# Designing an antibody Fv against a bleomycin resistance protein

The target is the bleomycin resistance protein of Klebsiella pneumoniae. The site considered here spans several strands and their neighbouring loops.

Target sequence: MTDQATPNLPSRDFDSTAAFYERLGFGIVFRDAGWMILQRGDLMLEFFAHPGLDPLASWFSCCLRLDDLAEFYRQCKSVGIQETSSGYPRIHAPELQEWGGTMAALVDPDGTLLRLIQNELLAGIS

Starting antibody Fv: VH: QVQLVQSGAEVKKPGASVKVSCKASGYTFTNYAFHWVRQAPGQGLEWMGRIILKKNDIKYAPRLQDRVTMTRDTSTSTVYMELSSLRSEDTAVYYCARFELEGIAYWGQGTTVTVSS VL: DVVMTQSPLSLPVTLGQPASISCKSSQSLVKKTPFTFLNWFQQRPGQSPRRLIYEVSRRASGVPDRFSGSGSGTDFTLKISRVEAEDVGVYYCMQSTYHPHTFGQGTRLEIK

Predicted complex (target, then binder):
């Protein structure tokens, strides 16, 4: 166990959230009425209950930094997540960004934005 | 803090070439994207192109693509912009700039290039 | 090329009063991604530009909260809630959704 930080994201309905992410390889590692933790390898996402959330007005987001972004994107497509410009859930294909990284986007059933970023060799920051 | 330091002012004749350097200091990142933007006297900003340091991926503005060349030296965190077949309308301040995901953009101090006709 | 059109081009403002700058693109900046790459830059007299706003409405680090951005599609706005003397300069919008990236003509903000 090492120290880590985890995103804290909203869910209108934990059953729906769990079902969505389980198709993407996440499993439930903790759940009670107000809190849920999902894990896929070293990716850990935490959810709080927010039944009154308006997904169209939500600003919640996090980054998933992935060793194999292309494979995660293909998984999203294979389980039926639509590649569209609007609506939720949806997936956006990986593209080279003007800041230099390769990034895709996943919008979950609650409108939460997951920035899917391809891991690359990182130089130290000092 | 991150700084972008550009080479000094240049005076050139029409038909010549100019090569401007931009050296990044302060931080080392593996996925820098450097953009070049110029500003003619009293005018607005014109995007010239960008180079991604780690990937050597280059895009040029179509108006300039036949005359501009961007290169890099990753060992010194330096990028270069070379503009050939200079004309009087190429007189401008040339800026290098770097975008970051978190909304911080760094601009060099600018390099004045004067093309006397 | 996407043409970015700013109005007004000259904006005299009394200190402490609000200011608003419009930027319109010749085509929608909405693509399949959830990101709208519309940026605002400030260029103070004799200085290099600096980024104020990215992704339409996100303030860059160190930018005061009196600056805000809004808009969607083709219509975007930069607002300054209370103009200060240090805000004098030229403001540019820029789209980086399409190549080539393009800037608006600039709006010169002056204290009257």
């Amino acid at each position: 166990m090492t120290d880590q930080a985890t995103p804290n994201l909203p869910s209108r309905d934990f059953d729906s959230t769990a079902a969505f992410y389980e198709r993407l390889g996440f499993g439930i590692v903790f759940r009670d009425a107000g809190w849920m933790i999902l894990q896929r390898g070293d990716l850990m996402l935490e959810f709080f209950a927010h039944p009154g959330l308006d997904p169209l007005a939500s600003w919640f987001s996090c980054c998933l930094r992935l060793d194999d972004l292309a494979e995660f994107y293909r998984q999203c497509k294979s389980v039926g997540i639509q590649e569209t410009s609007s609506g939720y859930p949806r997936i956006h294909a990986p593209e080279l960004q003007e800041w230099g990284g390769t990034m895709a986007a996943l919008v979950d059933p609650d409108g939460t934005l997951l920035r899917l970023i391809q891991n690359e060799l990182l130089a130290g920051i000092s | 803090q991150v700084q972008l330091v550009q080479s000094g002012a240049e005076v050139k004749k029409p038909g010549a070439s100019v090569k401007v350097s931009c050296k990044a200091s302060g931080y080392t990142f593996t996925n820098y994207a450097f953009h070049w933007v110029r500003q003619a006297p009293g005018q607005g900003l014109e995007w010239m192109g960008r180079i991604i340091l780690k990937k050597n991926d280059i895009k040029y503005a179509p108006r300039l693509q036949d005359r501009v060349t961007m290169t890099r030296d990753t060992s010194t965190s330096t990028v270069y912009m070379e503009l050939s077949s200079l004309r009087s309308e190429d007189t401008a301040v040339y800026y290098c700039a770097r975008f970051e995901l978190e909304g911080i953009a760094y601009w060099g101090q600018g390099t004045t290039v004067t093309v006397s006709s | 090329d996407v043409v970015m059109t700013q109005s007004p081009l000259s904006l005299p403002v009394t200190l402490g009063q609000p200011a608003s700058i419009s930027c319109k693109s010749s085509q929608s900046l909405v693509k399949k991604t959830p990101f709208t790459f519309l940026n605002w830059f400030q260029q103070r007299p004799g200085q290099s530009p600096r980024r104020l706003i990215y992704e339409v409405s996100r303030r860059a680090s160190g930018v005061p909260d009196r600056f805000s951005g809004s808009g969607s599609g083709t219509d975007f706005t930069l607002k300054i809630s209370r103009v200060e003397a240090e805000d004098v300069g030229v403001y540019y919008c820029m789209q980086s959704t399409y190549h080539p990236h393009t800037f608006g003509q600039g709006t010169r903000l002056e204290i009257k």

HC and LC mark the binder's heavy and light chains, each numbered sequentially rather than by an antibody scheme. All structures and binding outcomes here are computed estimates, and none has been measured.

## Trial 1: HC p.Lys55His/p.Phe99Glu

The starting design has no reliable pose, so the contacts of HC Lys55 (CDR-H2) and HC Phe99 (CDR-H3) are unknown. Are histidine and glutamate here predicted to strengthen or weaken binding?

Prediction: Weaken it. The variant cannot be placed reliably either, leaving the cause unclear. The start remains the running best.

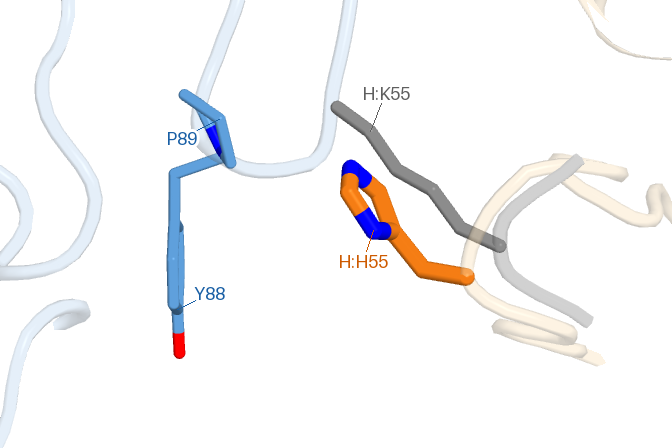
HC p.Lys55His, with the old binder overlaid on the new pose, the old side chain gray, the new orange, and target Tyr88 and Pro89 blue. The close-ups each come from a single predicted structure, whose polar contacts are dashed; the text follows the consensus of the predictions, so the two can differ.

## Trial 2: HC p.Leu101Phe / LC p.Thr33Gln

HC Leu101 (CDR-H3) and LC Thr33 (CDR-L1) likewise have no known partners. Do phenylalanine and glutamine improve modelled binding?

Prediction: Yes, and both carry forward. HC Phe101 rests against target Trp99, Arg115 and Ile117. LC Gln33 touches target Glu95 and hydrogen-bonds to target Gln97 and the backbone of Ala93 and Met103. A broad ring and a longer polar side chain plausibly anchor the pose, though their contributions cannot be separated.

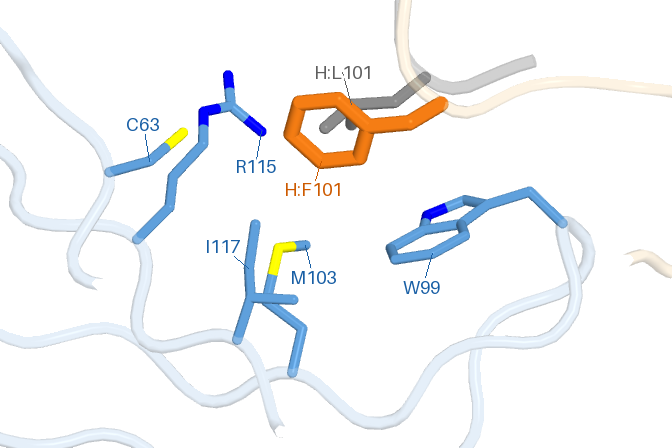
HC p.Leu101Phe with target Trp99, Arg115 and Ile117.

## Trial 3: HC p.His35Arg / LC p.Phe35Glu

HC His35 (CDR-H1) hydrogen-bonds to the backbone of target Glu98. LC Phe35 (CDR-L1) lies against target Met103, Ala105, Leu113 and Arg115. With arginine and glutamate instead, is expected binding stronger or weaker?

Prediction: Much weaker, so the pair is dropped. No dependable pose remains. Glutamate probably suits the largely nonpolar patch poorly, and arginine may not fit the histidine's space.

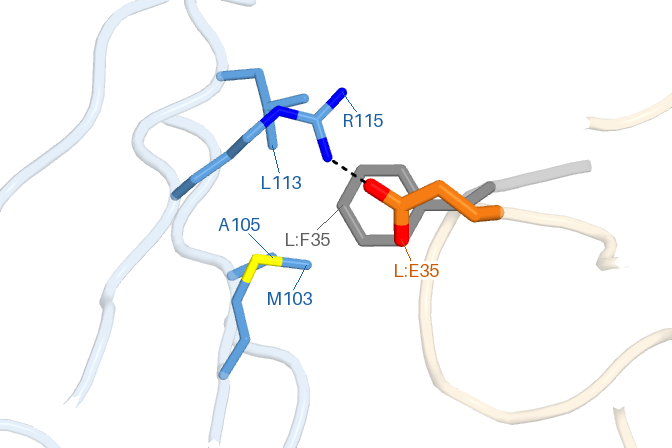
LC p.Phe35Glu with target Met103, Ala105, Leu113 and Arg115.

## Trial 4: HC p.Lys55Glu

HC Lys55 touches target Leu96, hydrogen-bonds to target Thr102 and the Gly100 backbone, and forms a salt bridge with target Glu120. Is reversing its charge predicted to strengthen or weaken binding?

Prediction: Neither; it stays about the same, and the running best stands. HC Glu55 keeps only the target Leu96 contact. Neighbouring HC Lys54 trades its bond to the target Leu121 backbone for a salt bridge with Glu120, which may compensate.

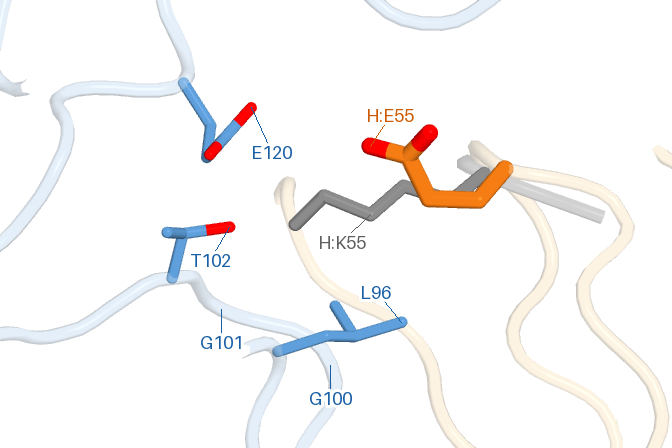
HC p.Lys55Glu with target Leu96, Gly100, Thr102 and Glu120.

## Trial 5: HC p.Tyr32Ile/p.Phe101Asp

HC Tyr32 (CDR-H1) grazes target Trp99, while HC Phe101 meets target Trp99, Arg115 and Ile117. Do isoleucine and aspartate improve computed binding?

Prediction: No, it probably worsens, and neither is kept. HC Asp101 retains only target Trp99, and LC Gln33 loses its bond to target Gln97. Lost aromatic packing may outweigh the new contacts, which include HC Ile32 against target Ile125.

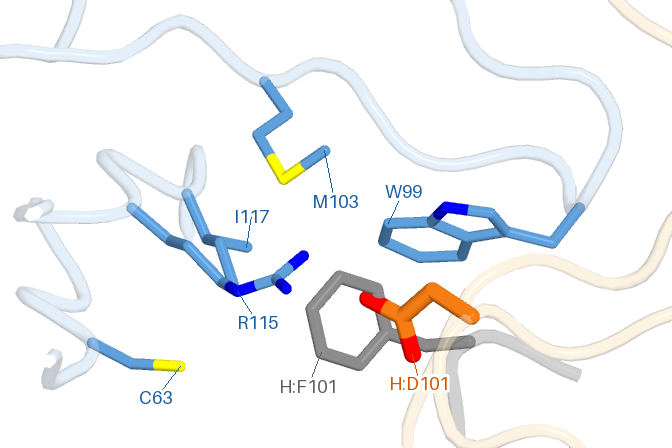
HC p.Phe101Asp with target Trp99, Arg115 and Ile117.

## Trial 6: HC p.Ile52His / LC p.Glu55Gln

HC Ile52 (CDR-H2) sits against target Leu96 and Gly100, and LC Glu55 (CDR-L2) forms a salt bridge with target Arg115. With histidine and glutamine, is predicted binding stronger or weaker?

Prediction: Far weaker, and both are discarded. The pose becomes uncertain. Neutral glutamine cannot keep the salt bridge, and polar histidine may pack less well; either could be responsible.

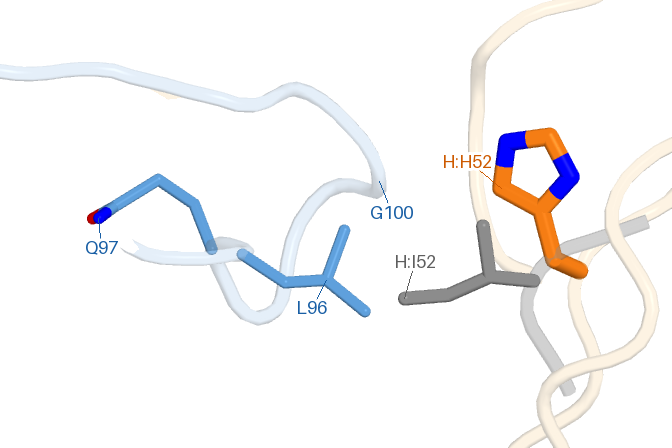
HC p.Ile52His with target Leu96, Gln97 and Gly100.

## Trial 7: LC p.Lys32Asp

LC Lys32 (CDR-L1) hydrogen-bonds through its backbone to target His92. Is aspartate predicted to strengthen or weaken binding?

Prediction: Neither appreciably, so lysine stays. The backbone bond survives the side-chain swap. LC Asp32 sits near the like-charged target Glu95, a possible cost perhaps offset by new contacts from HC Thr30 and HC Lys54 to target Leu122.

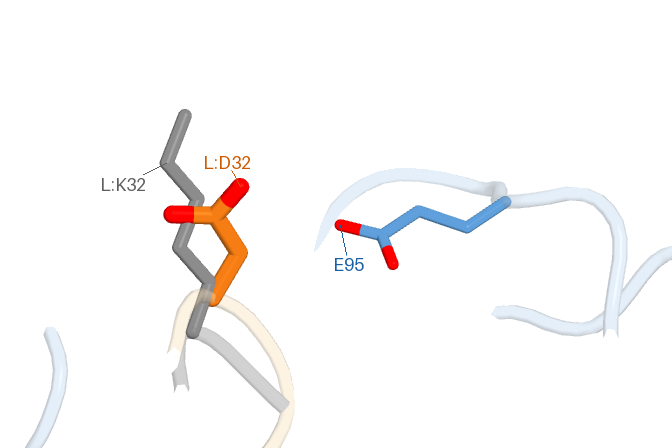
LC p.Lys32Asp with target Glu95.

## Trial 8: HC p.Asn31Trp / LC p.His101Tyr

HC Asn31 (CDR-H1) touches target Leu122, and LC His101 (CDR-L3) leans on and hydrogen-bonds to target Glu98. Do tryptophan and tyrosine improve modelled binding?

Prediction: No, it worsens, and the running best holds. Without a trustworthy pose, one can only suspect that a larger side chain crowds the interface or disturbs the bond to target Glu98.

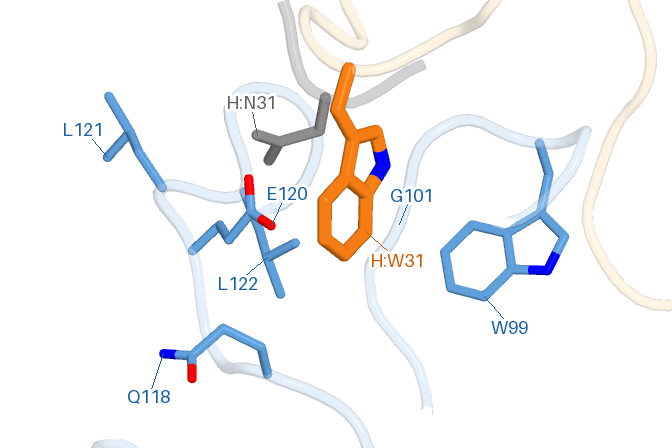
HC p.Asn31Trp with target Trp99, Glu120, Leu121 and Leu122.

## Trial 9: HC p.Tyr32Met / LC p.Lys32Tyr

HC Tyr32 only brushes target Trp99, and the LC Lys32 backbone bonds to target His92. With methionine and tyrosine, is expected binding stronger or weaker?

Prediction: Much weaker, so neither carries forward. The binder has no convincing placement, and the modest original contacts do not explain so large a loss. Altered loop shape is one possibility.

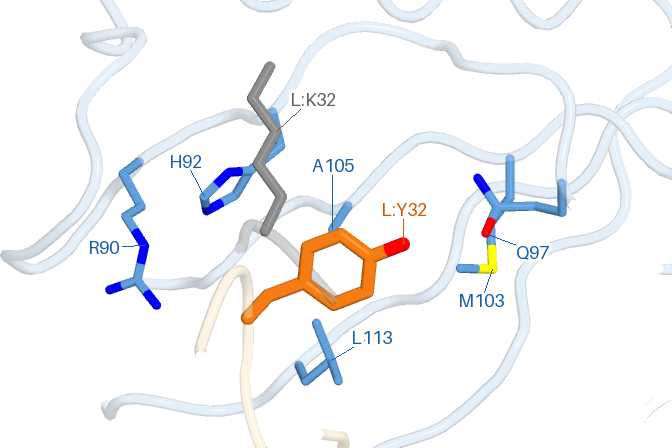
LC p.Lys32Tyr, with the old binder overlaid on the new pose, alongside target Arg90, His92, Gln97 and Met103.

## Trial 10: LC p.Ser57Phe

LC Ser57 (CDR-L2) makes no consistent contact with the target. Is phenylalanine predicted to strengthen or weaken binding?

Prediction: Strengthen it, and the substitution joins the running best. LC Phe57 has no stable target partner in this model either, so contacts leave the gain unexplained.

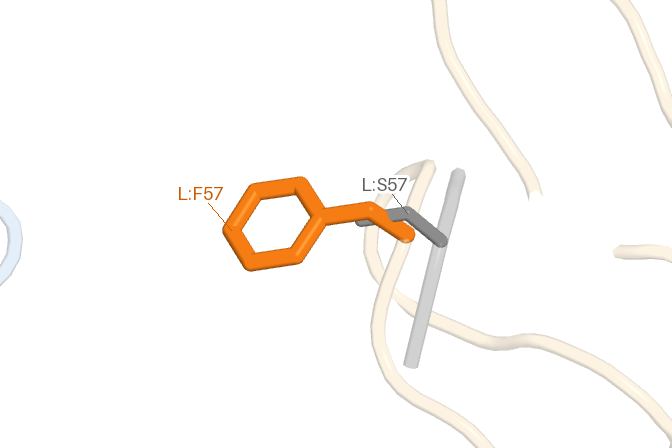
LC p.Ser57Phe, with no target residue near enough to draw.

## Trial 11: LC p.Lys32Asp/p.Phe37Tyr

In CDR-L1, LC Lys32 has its backbone bond to target His92, and LC Phe37 skims target Gln97. Do aspartate and tyrosine improve computed binding?

Prediction: No, it stays about the same, and neither is kept. LC Tyr37 gains a hydrogen bond to target Gln97, while LC Asp32 keeps its backbone bond but lies near target Glu95. HC Lys55 loses contact with target Leu96. These effects may cancel.

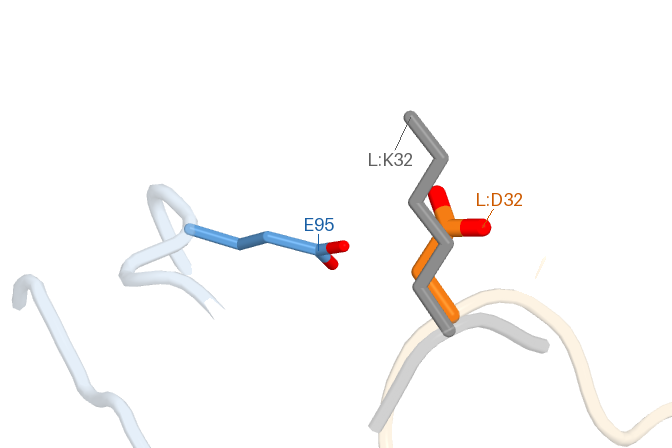
LC p.Lys32Asp beside target Glu95.

## Trial 12: LC p.Lys32Asp

Aspartate alone again replaces LC Lys32, whose backbone bonds to target His92, now with LC Phe57 present. Is predicted binding stronger or weaker?

Prediction: About equal, leaving the running best unchanged. The bond persists, with target Glu95 again close by. Small shifts may balance: HC Tyr27 and HC Tyr32 gain packing, while HC Phe101 loses contact with target Cys63.

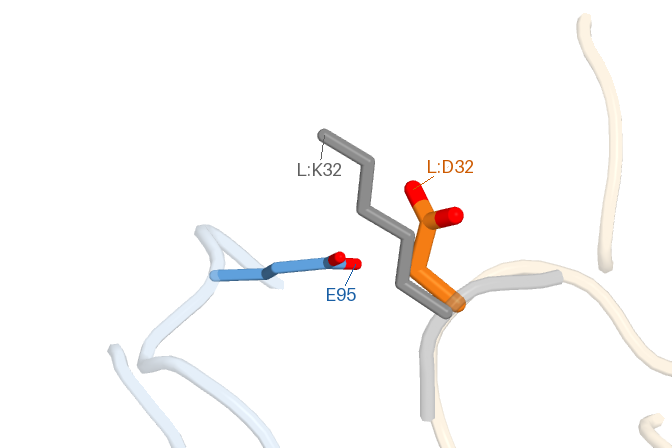
LC p.Lys32Asp and target Glu95.

## Trial 13: HC p.Asn31Arg/p.Lys55Gly

HC Asn31 now touches and hydrogen-bonds to target Glu120, and HC Lys55 engages target Leu96, Gly100, Thr102 and Glu120. Are arginine and glycine predicted to strengthen or weaken binding?

Prediction: Neither; it is roughly unchanged, and the pair is set aside. HC Gly55 holds no lasting contact, but HC Arg31 lies along target Glu120 and Leu121, bonding to the former's backbone. As in trial 4, HC Lys54 takes over the salt bridge, possibly cushioning the loss.

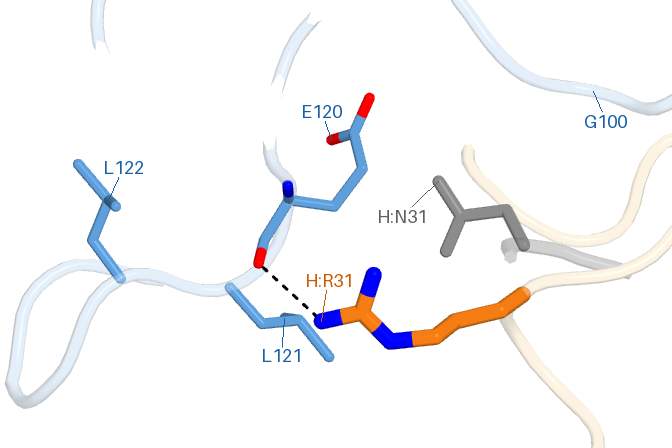
HC p.Asn31Arg with target Glu120, Leu121 and Leu122.

## Trial 14: HC p.Ala105Asp / LC p.Lys32Asp

HC Ala105 (CDR-H3) has no regular target partner, and the LC Lys32 backbone bonds to target His92. Does aspartate at both positions improve modelled binding?

Prediction: Yes, and both are kept. LC Asp32 retains its bond and sits near target Glu95, while HC Asp105 finds no stable contact. Since LC p.Lys32Asp alone changes little, the gain likely comes from HC Asp105 or the combination, though the contacts do not show how.

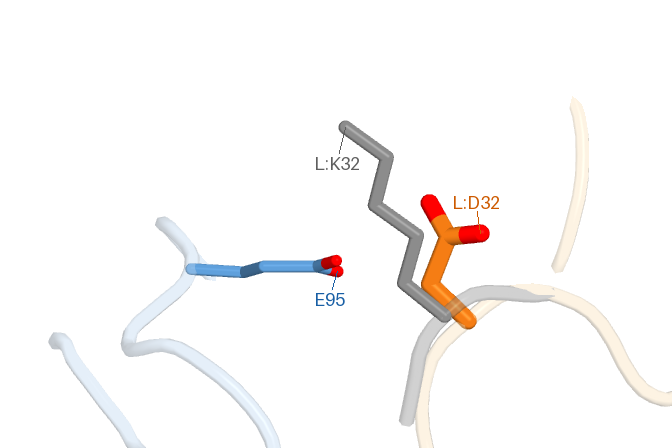
LC p.Lys32Asp next to target Glu95.

## What the predictions favor

The overall best design comes from trial 14 and carries HC p.Leu101Phe/p.Ala105Asp and LC p.Lys32Asp/p.Thr33Gln/p.Ser57Phe. Its predicted binding is far better than the start's, with moderate confidence in the interface.

Final sequence: VH: QVQLVQSGAEVKKPGASVKVSCKASGYTFTNYAFHWVRQAPGQGLEWMGRIILKKNDIKYAPRLQDRVTMTRDTSTSTVYMELSSLRSEDTAVYYCARFEFEGIDYWGQGTTVTVSS VL: DVVMTQSPLSLPVTLGQPASISCKSSQSLVKDQPFTFLNWFQQRPGQSPRRLIYEVFRRASGVPDRFSGSGSGTDFTLKISRVEAEDVGVYYCMQSTYHPHTFGQGTRLEIK

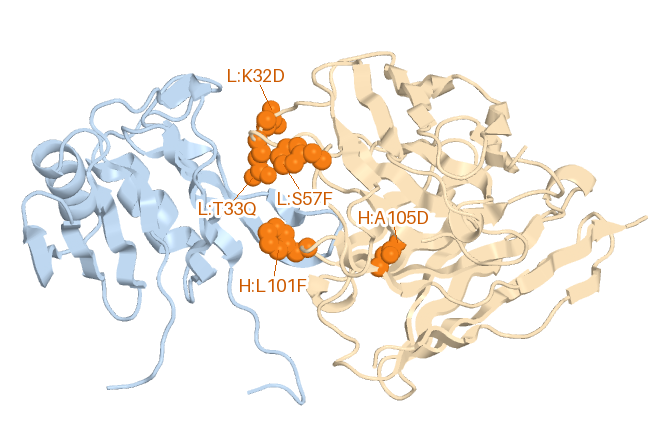
The final complex, with the target pale blue, the binder pale orange and the substituted side chains as orange spheres.

The predictions favor nonpolar packing over the target's strands and adjoining loop: an aromatic ring at HC 101 against target Cys63, Trp99 and Ile117, another at LC 35 against target Met103, Ala105 and Arg115, and an aliphatic side chain at HC 52 against target Leu96. Phenylalanine is also favored at LC 57 and reaches target Trp59 in the final model.

Matched polar partners complete the modelled interface. LC Gln33 bonds to the target backbone, and acidic LC Glu55 pairs with target Arg115. Target Glu98 takes a salt bridge from HC Arg50 and hydrogen bonds from HC His35, LC His99 and LC His101. HC 55 tolerates change despite its many contacts, whereas aspartate at HC 105 is favored alongside LC Asp32 without a steady contact of its own.

The predictions argue against putting acids in place of HC Phe101 or LC Phe35, enlarging HC His35 or LC His101, making HC 52 polar, neutralizing LC Glu55, or combining HC Met32 with LC Tyr32. Each warning comes from paired substitutions, so blame on any single position remains an inference.